Client: The target is ribose 5-phosphate isomerase A from Bacteroides: MIKSDKLIANLEYLDNISNKREKKILAEKILPNVKDGDVIGVGSGTTSLIALQMINEKIQNENISIKVIPTSLEISFMCCSFGIPITNLTSNHPDWIFDGADEVDESLNLIKGRGGAMFKEKLLFHSTDKVFVLVDKSKLVKKLCSNFPIPVEIFPNSVVYVEEQLKNLGAYKQLLRNGKGKDGPTITENGNLIIDAWFDNITENLEKDIKLITGVIESGLFLNYKFDLLLP

The starting binder is a nanobody, numbered sequentially along its chain: QVQLQESGGGLVQAGGSLRLSCAASGSIGSIYYWGWYRQAPGKQRELVAAIFSSGTTLYANSVKGRFTISRDNAANTVYLQMNSLKPEDTAVYYCNVKAEASYSLVASYWGQGTQVTVSS

Here is the predicted structure of the unmutated complex.
Amino acid sequence: MIKSDKLIANLEYLDNISNKREKKILAEKILPNVKDGDVIGVGSGTTSLIALQMINEKIQNENISIKVIPTSLEISFMCCSFGIPITNLTSNHPDWIFDGADEVDESLNLIKGRGGAMFKEKLLFHSTDKVFVLVDKSKLVKKLCSNFPIPVEIFPNSVVYVEEQLKNLGAYKQLLRNGKGKDGPTITENGNLIIDAWFDNITENLEKDIKLITGVIESGLFLNYKFDLLLP
Amino acid sequence: QVQLQESGGGLVQAGGSLRLSCAASGSIGSIYYWGWYRQAPGKQRELVAAIFSSGTTLYANSVKGRFTISRDNAANTVYLQMNSLKPEDTAVYYCNVKAEASYSLVASYWGQGTQVTVSS
Repeated sequence: MIKSDKLIANLEYLDNISNKREKKILAEKILPNVKDGDVIGVGSGTTSLIALQMINEKIQNENISIKVIPTSLEISFMCCSFGIPITNLTSNHPDWIFDGADEVDESLNLIKGRGGAMFKEKLLFHSTDKVFVLVDKSKLVKKLCSNFPIPVEIFPNSVVYVEEQLKNLGAYKQLLRNGKGKDGPTITENGNLIIDAWFDNITENLEKDIKLITGVIESGLFLNYKFDLLLP
Repeated sequence: QVQLQESGGGLVQAGGSLRLSCAASGSIGSIYYWGWYRQAPGKQRELVAAIFSSGTTLYANSVKGRFTISRDNAANTVYLQMNSLKPEDTAVYYCNVKAEASYSLVASYWGQGTQVTVSS
């Protein structure tokens, strides 16, 4: 196992995390779920990173072993730096998972995928009954798409077609997500593009209708999923 | 097929107490979530309190310390104990239930509401 205080584990990144205290409080609420032999699905983003760090402290102190199913290279590299074995859905099912969200409405519907990991995040949500969603109060909204669009991961050579289909479903604004620190659009870890799409009305079928568009890989819209919601 | 029966509303003086009940019946799957919501005249419906099958509870800041959600799994019933009531608590209170429907998904059901009126 690579033990790394080097390039693949950027602890400076953890020092720049906003709302760090609230995220630590959230992480403390899931620590009791960590048991020897667990396979844990770990979402992407800063809340998940802090929670993973605290889980690592617990397993070292209590001399217990876990495996992680990561949703991104970010989580994979953090696991490598901690010496935590990673696995996948080919060989293991998660005993439980945790993740953050970008928005949670009062009916417990979600927007996720601001970090571009929505396909693996949604795959994990489908893989087990034991799902925890960790958010601070800034993520609570009356109506989805209040603060963030619905991200839609798409096959690269489908942009014009998918844009037209999303418009037909009621998207009133769309942006192809731009890359930072590179030329051209954001490329997901799956080699795909992201369209960020805004909707005024989130119908009960919208998630399914978006998924059915040829060229769509997955969306960040999560309607009627089972999870426990945790707040600080 | 699924029916939610709310009860326990009424008129109460400020500082008083009420206990709301919501009983679920019919062909309902495993209940995962019980929520109490309220809607005052001219306002949007808002979450008041919720309890998950795990035992996790949520409360709106405006009711923390005054309201308590609890459930009786054998009776398929959720309760909202409302203490130290204020005129601003006046609203129609609705029960929401989410039950397991299919793999990883839930179905959501709503009651017709019960009126709570708090006089000054």

Consultant: All structures and binding effects here are computed, not measured.

Client: The binder's F52, in CDR2, rests against the target's L108, D228 and L229. Would F52L likely compromise the hold?

Consultant: Yes, the predicted hold weakens. Leucine keeps L108 and L229 but loses D228, and the binder's Y32 and S54 lose hydrogen bonds. Despite new contacts elsewhere, the broader ring probably fits this patch better.

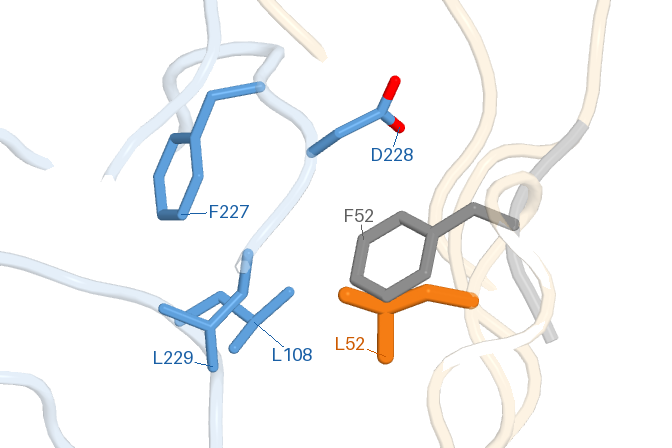
F52L beside target L108, F227, D228 and L229, with the old side chain gray, the new one orange and target residues blue. In every panel, a dashed line is a polar contact in that particular model; the description keeps to bonds found in a majority of the models.

Client: In CDR1, Y32 lies against the target's K226 and F227 and hydrogen-bonds to the F227 backbone. Does Y32L tend to improve or spoil binding?

Consultant: It is predicted to spoil it badly, and no reliable bound arrangement emerges. Leucine cannot supply that hydrogen bond, and its branched shape may fit poorly here.

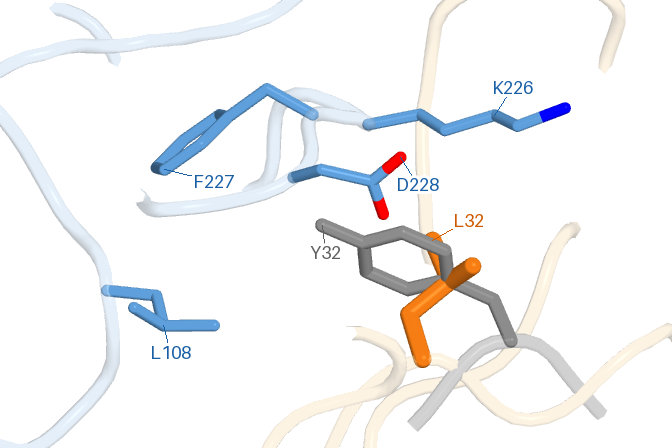
Y32L with target L108, K226, F227 and D228.

Client: S54, in CDR2, hydrogen-bonds to the target's D228. Should the S54D variant bind worse than the parent sequence?

Consultant: Yes, far worse in the predictions, with no dependable placement on the target. Aspartate would put a negative charge beside D228, so repulsion is a likely cause.

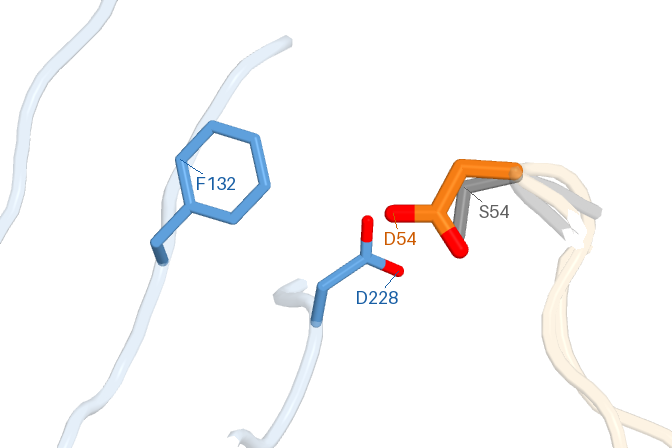
S54D laid onto the parent's pose, with target F132 and D228.

Client: K98, in CDR3, hydrogen-bonds to the backbone of target S107 and leans on L108. Categorise K98M: affinity-enhancing, reducing or neutral.

Consultant: Strongly affinity-reducing, by prediction, and the complex becomes uncertain. Methionine keeps a long, greasy chain but lacks the charged amine, which suggests that packing alone is insufficient here.

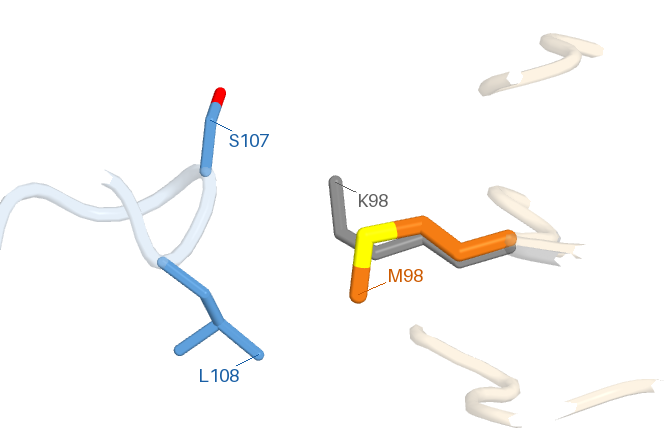
K98M laid onto the parent's pose, with target S107 and L108.

Client: Y33, in CDR1, sits against the target's L108. Is Y33R predicted to improve on the parent sequence?

Consultant: No, it is a large step backward, without a trustworthy bound model. A flexible, charged side chain is probably a poor cover for a hydrophobic leucine.

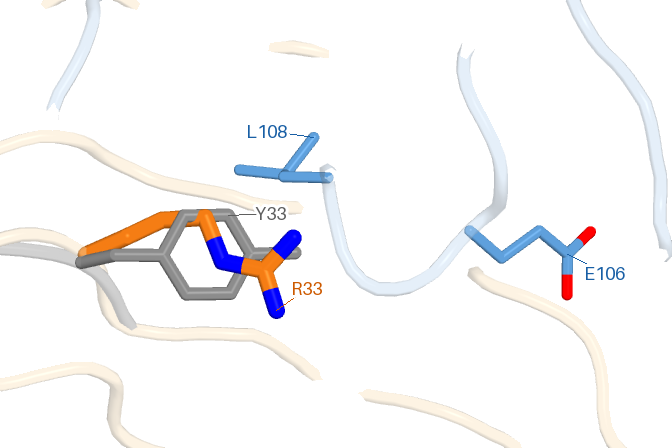
Y33R laid onto the parent's pose, with target E106 and L108.

Client: S54 bonds to target D228, while Y103 in CDR3 touches target H126 and hydrogen-bonds to its backbone. Would S54L with Y103R likely compromise the hold?

Consultant: Unlikely; the predicted hold tightens greatly, and this becomes the parent sequence. L54 lies against D228 and L230. R103 meets D129 and makes a backbone hydrogen bond to K226, while the binder's S104 settles against H126. Added nonpolar contact and a positive charge near an aspartate could both help, but neither replacement can be credited separately.

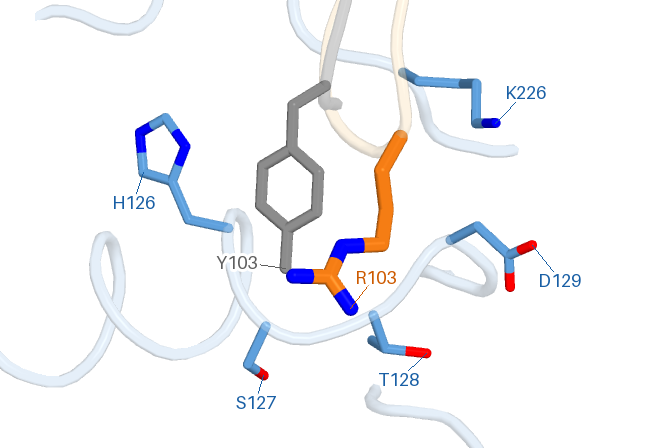
Y103R with target H126, S127, T128, D129 and K226.

Client: L54 now touches the target's D228 and L230. Does L54V tend to improve or spoil binding?

Consultant: It is predicted to improve it, so V54 is carried forward. Valine keeps D228 and gives up L230, while the binder's T56 gains contact with L229. The shorter side chain may let CDR2 sit more snugly.

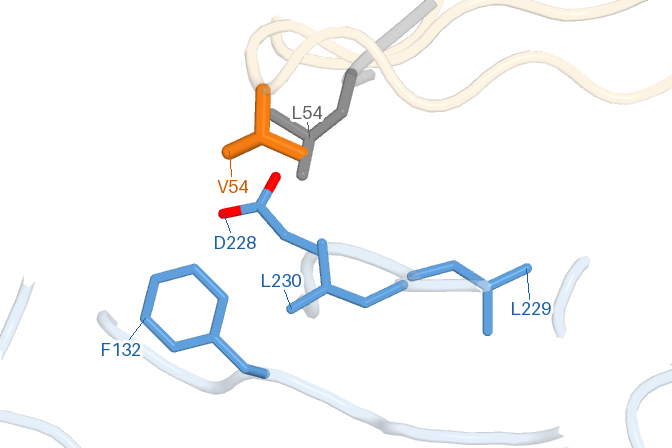
L54V with target F132, D228, L229 and L230.

Client: In this parent sequence, F52 touches target L108, D228 and L229. Should F52L bind worse here?

Consultant: Yes, it is expected to bind worse. Leucine again misses D228, and the binder's K98 shifts its packing from L108 to S107. New hydrogen bonds from Y33 and S53 apparently cannot make up for the ring.

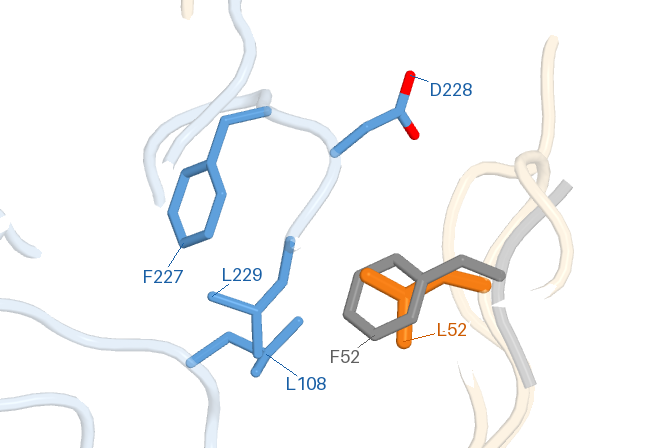
F52L with target L108, F227, D228 and L229.

Client: Y33 covers target L108. V106, in CDR3, touches target N224 and K226 and pairs backbone to backbone with N224. How would you categorise Y33W with V106W?

Consultant: Affinity-reducing, as modelled. W33 still covers L108, and W106 keeps the backbone pairing while spreading over L108 and N224 through F227. The wider contact does not explain the decline. Two bulky rings near L108 may crowd each other, though either alone could be responsible.

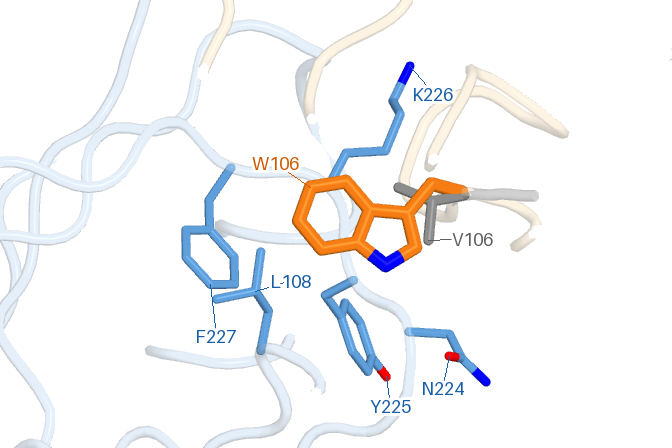
V106W with target L108, N224, Y225, K226 and F227.

Client: Y32 now touches only the target's K226. Is Y32G predicted to be an improvement?

Consultant: Yes, and it becomes the parent sequence. Glycine makes no lasting target contact, and the binder's E100 stops packing against K226, so contacts do not explain the gain. Glycine may let CDR1 adopt a backbone shape that tyrosine and leucine disfavor. Leucine also appeared in a different parent, where Y32 still had its hydrogen bond.

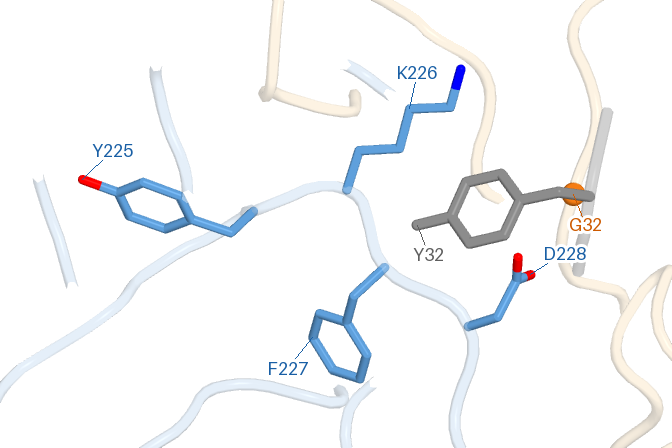
Y32G with target Y225, K226, F227 and D228.

Client: F52 rests on target L108 and L229, and L105 in CDR3 on target Y225. Would F52L with L105Y likely compromise the hold?

Consultant: Yes, the computed hold loosens. L52 keeps both partners, and Y105 adds H126 and a hydrogen bond to Y225. However, the binder's T56 and L58 stop packing on L229, and its E46 loses a salt bridge to K142. Since F52L is unfavorable alone in earlier parents, L105Y need not be to blame.

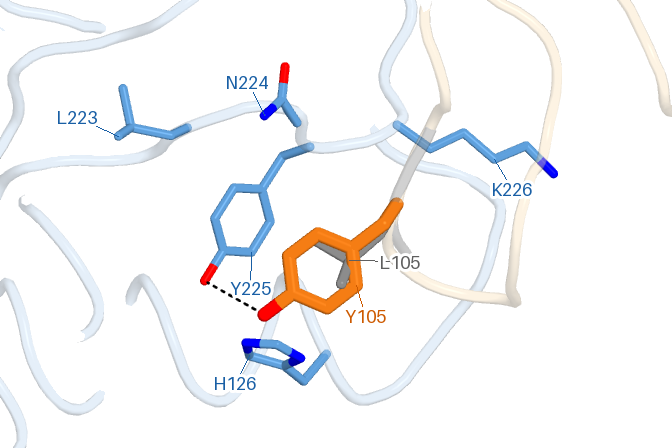
L105Y with target H126, L223, N224, Y225 and K226.

Client: Neither G32 nor S53, in CDR2, steadily touches the target. Does G32Y with S53N tend to improve or spoil binding?

Consultant: The pair is predicted to spoil it. Y32 returns to K226 and F227, while N53 only grazes D228. This fits the earlier preference for glycine at 32, but leaves the effect of asparagine unresolved.

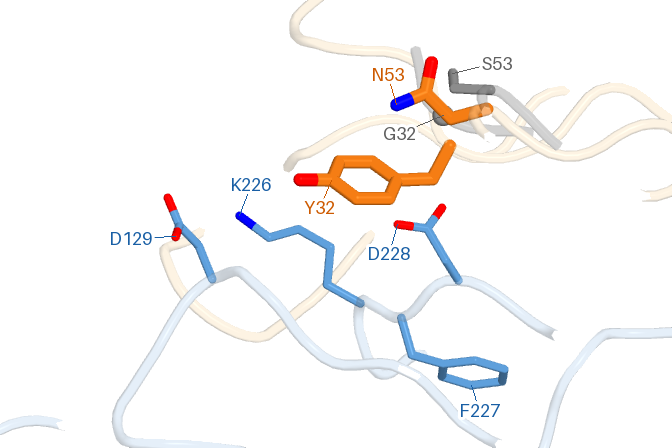
G32Y and S53N with target D129, K226, F227 and D228.

Client: With G32 in place and F52 on target L108 and L229, should F52L alone bind worse than the parent sequence?

Consultant: Yes, predicted binding is worse. Leucine keeps both partners, but the binder loses the E46 salt bridge to K142, the L47 backbone bond to E106 and the L58 contact with L229. Other contacts appear, so the ring may matter for how the whole binder is seated.

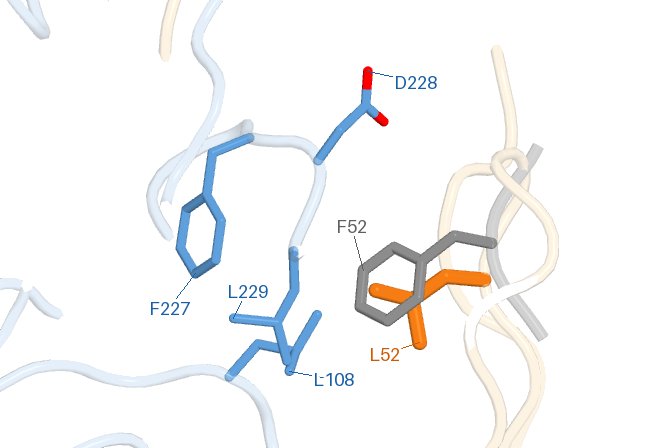
F52L with target L108, F227, D228 and L229.

Client: Y33 lies on target L108, and V54 on target D228. Categorise Y33M with V54L.

Consultant: Affinity-reducing, according to the predictions. M33 keeps L108, L54 touches F132 as well as D228, and the binder's S53 hydrogen-bonds to D228. Valine has already outperformed leucine at 54, so that reversal may account for the decline, and methionine's share is unknown.

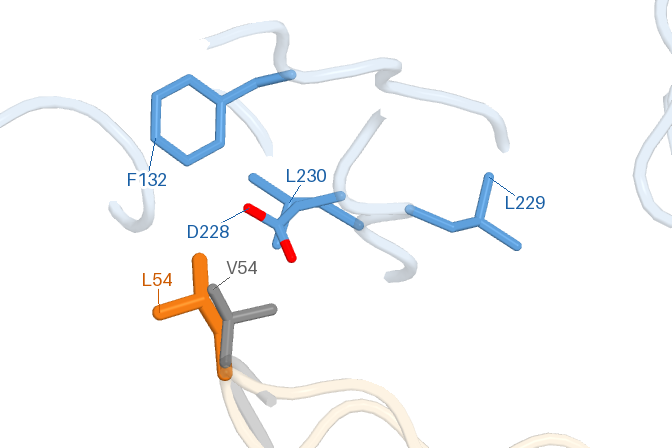
V54L with target F132, D228, L229 and L230.

Client: T57, in CDR2, only brushes the target's L231. Is T57N predicted to improve on the parent sequence?

Consultant: No, it is a large step backward. Asparagine also just brushes L231, and the neighboring T56 loses its contact there. That hardly explains so large a drop. Threonine favors extended backbones and may hold this part of CDR2 in shape.

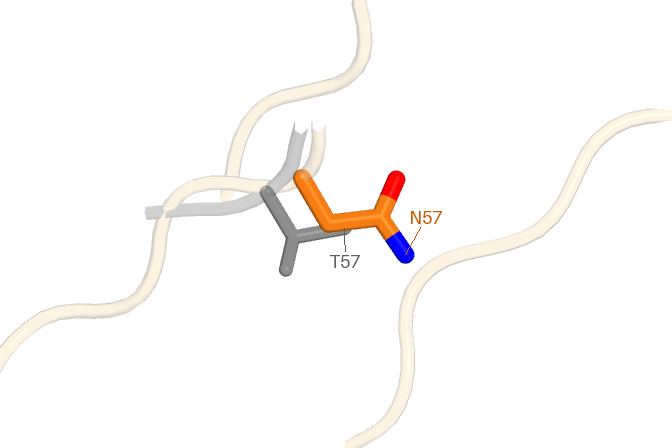
T57N, with no target residue close enough to be drawn.

Client: Y33 still covers target L108. Would Y33K likely compromise the hold?

Consultant: Yes, severely in the predictions, with no convincing bound arrangement. As with arginine, a positive charge seems unsuited to L108, whereas the variants with tryptophan or methionine keep that contact.

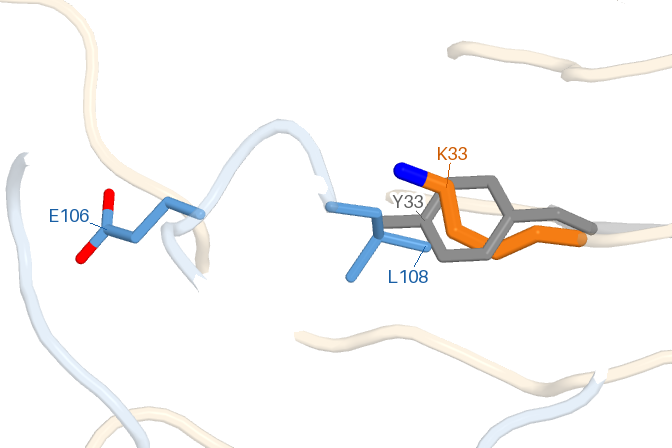
Y33K laid onto the parent's pose, with target E106 and L108.

Client: K98 still bonds to the target's S107 backbone and touches L108. Does K98H tend to improve or spoil binding?

Consultant: It is predicted to spoil it badly, leaving the binder's placement uncertain. Histidine is shorter and mostly uncharged. Together with methionine, it suggests that this position needs both lysine's reach and its amine.

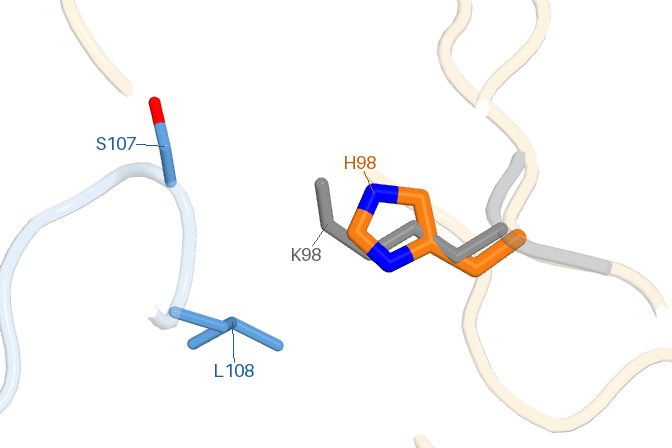
K98H laid onto the parent's pose, with target S107 and L108.

Client: Which design is best overall?

Consultant: The one carrying Y32G, S54V and Y103R, which has a confidently modelled interface and is predicted to bind far better than the start: QVQLQESGGGLVQAGGSLRLSCAASGSIGSIGYWGWYRQAPGKQRELVAAIFSVGTTLYANSVKGRFTISRDNAANTVYLQMNSLKPEDTAVYYCNVKAEASRSLVASYWGQGTQVTVSS

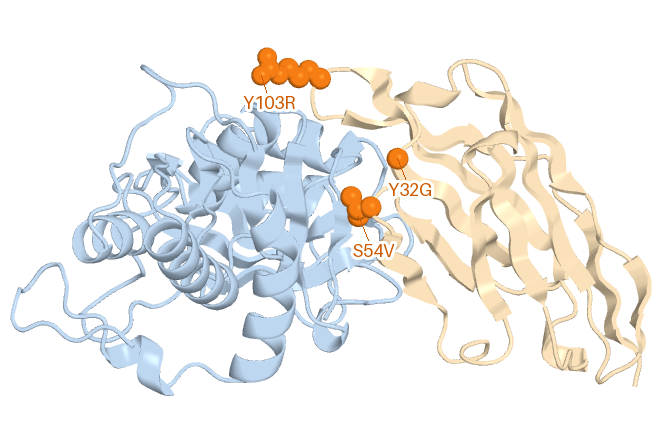
The final complex, with the target pale blue, the binder pale orange and side chains that differ from the start as orange spheres.

Client: What does this target want from a binder?

Consultant: The predictions favor aromatic cover for the target's L108 and L229, from Y33 and F52, with T56 and L58 extending the contact to L231. They favor lysine at 98 for the target's S107 backbone, compact valine at 54 beside D228, glycine at 32 and threonine at 57. R103 ends up bonding to the target's S127 backbone, though its benefit is never isolated.

In the final model, the binder's S104 and V106 pair with the backbone of target K226 and N224, and its L105 rests on Y225. Binder Y37 and L47 bond to target E106, while E46 and E100 form salt bridges with target K142 and K226.

The predictions argue against a negative charge at 54, a positive charge at 33, leucine at 32 or 52, asparagine at 57, and methionine or histidine at 98. They also caution against bulk for its own sake, since extra contacts here often come with weaker predicted binding.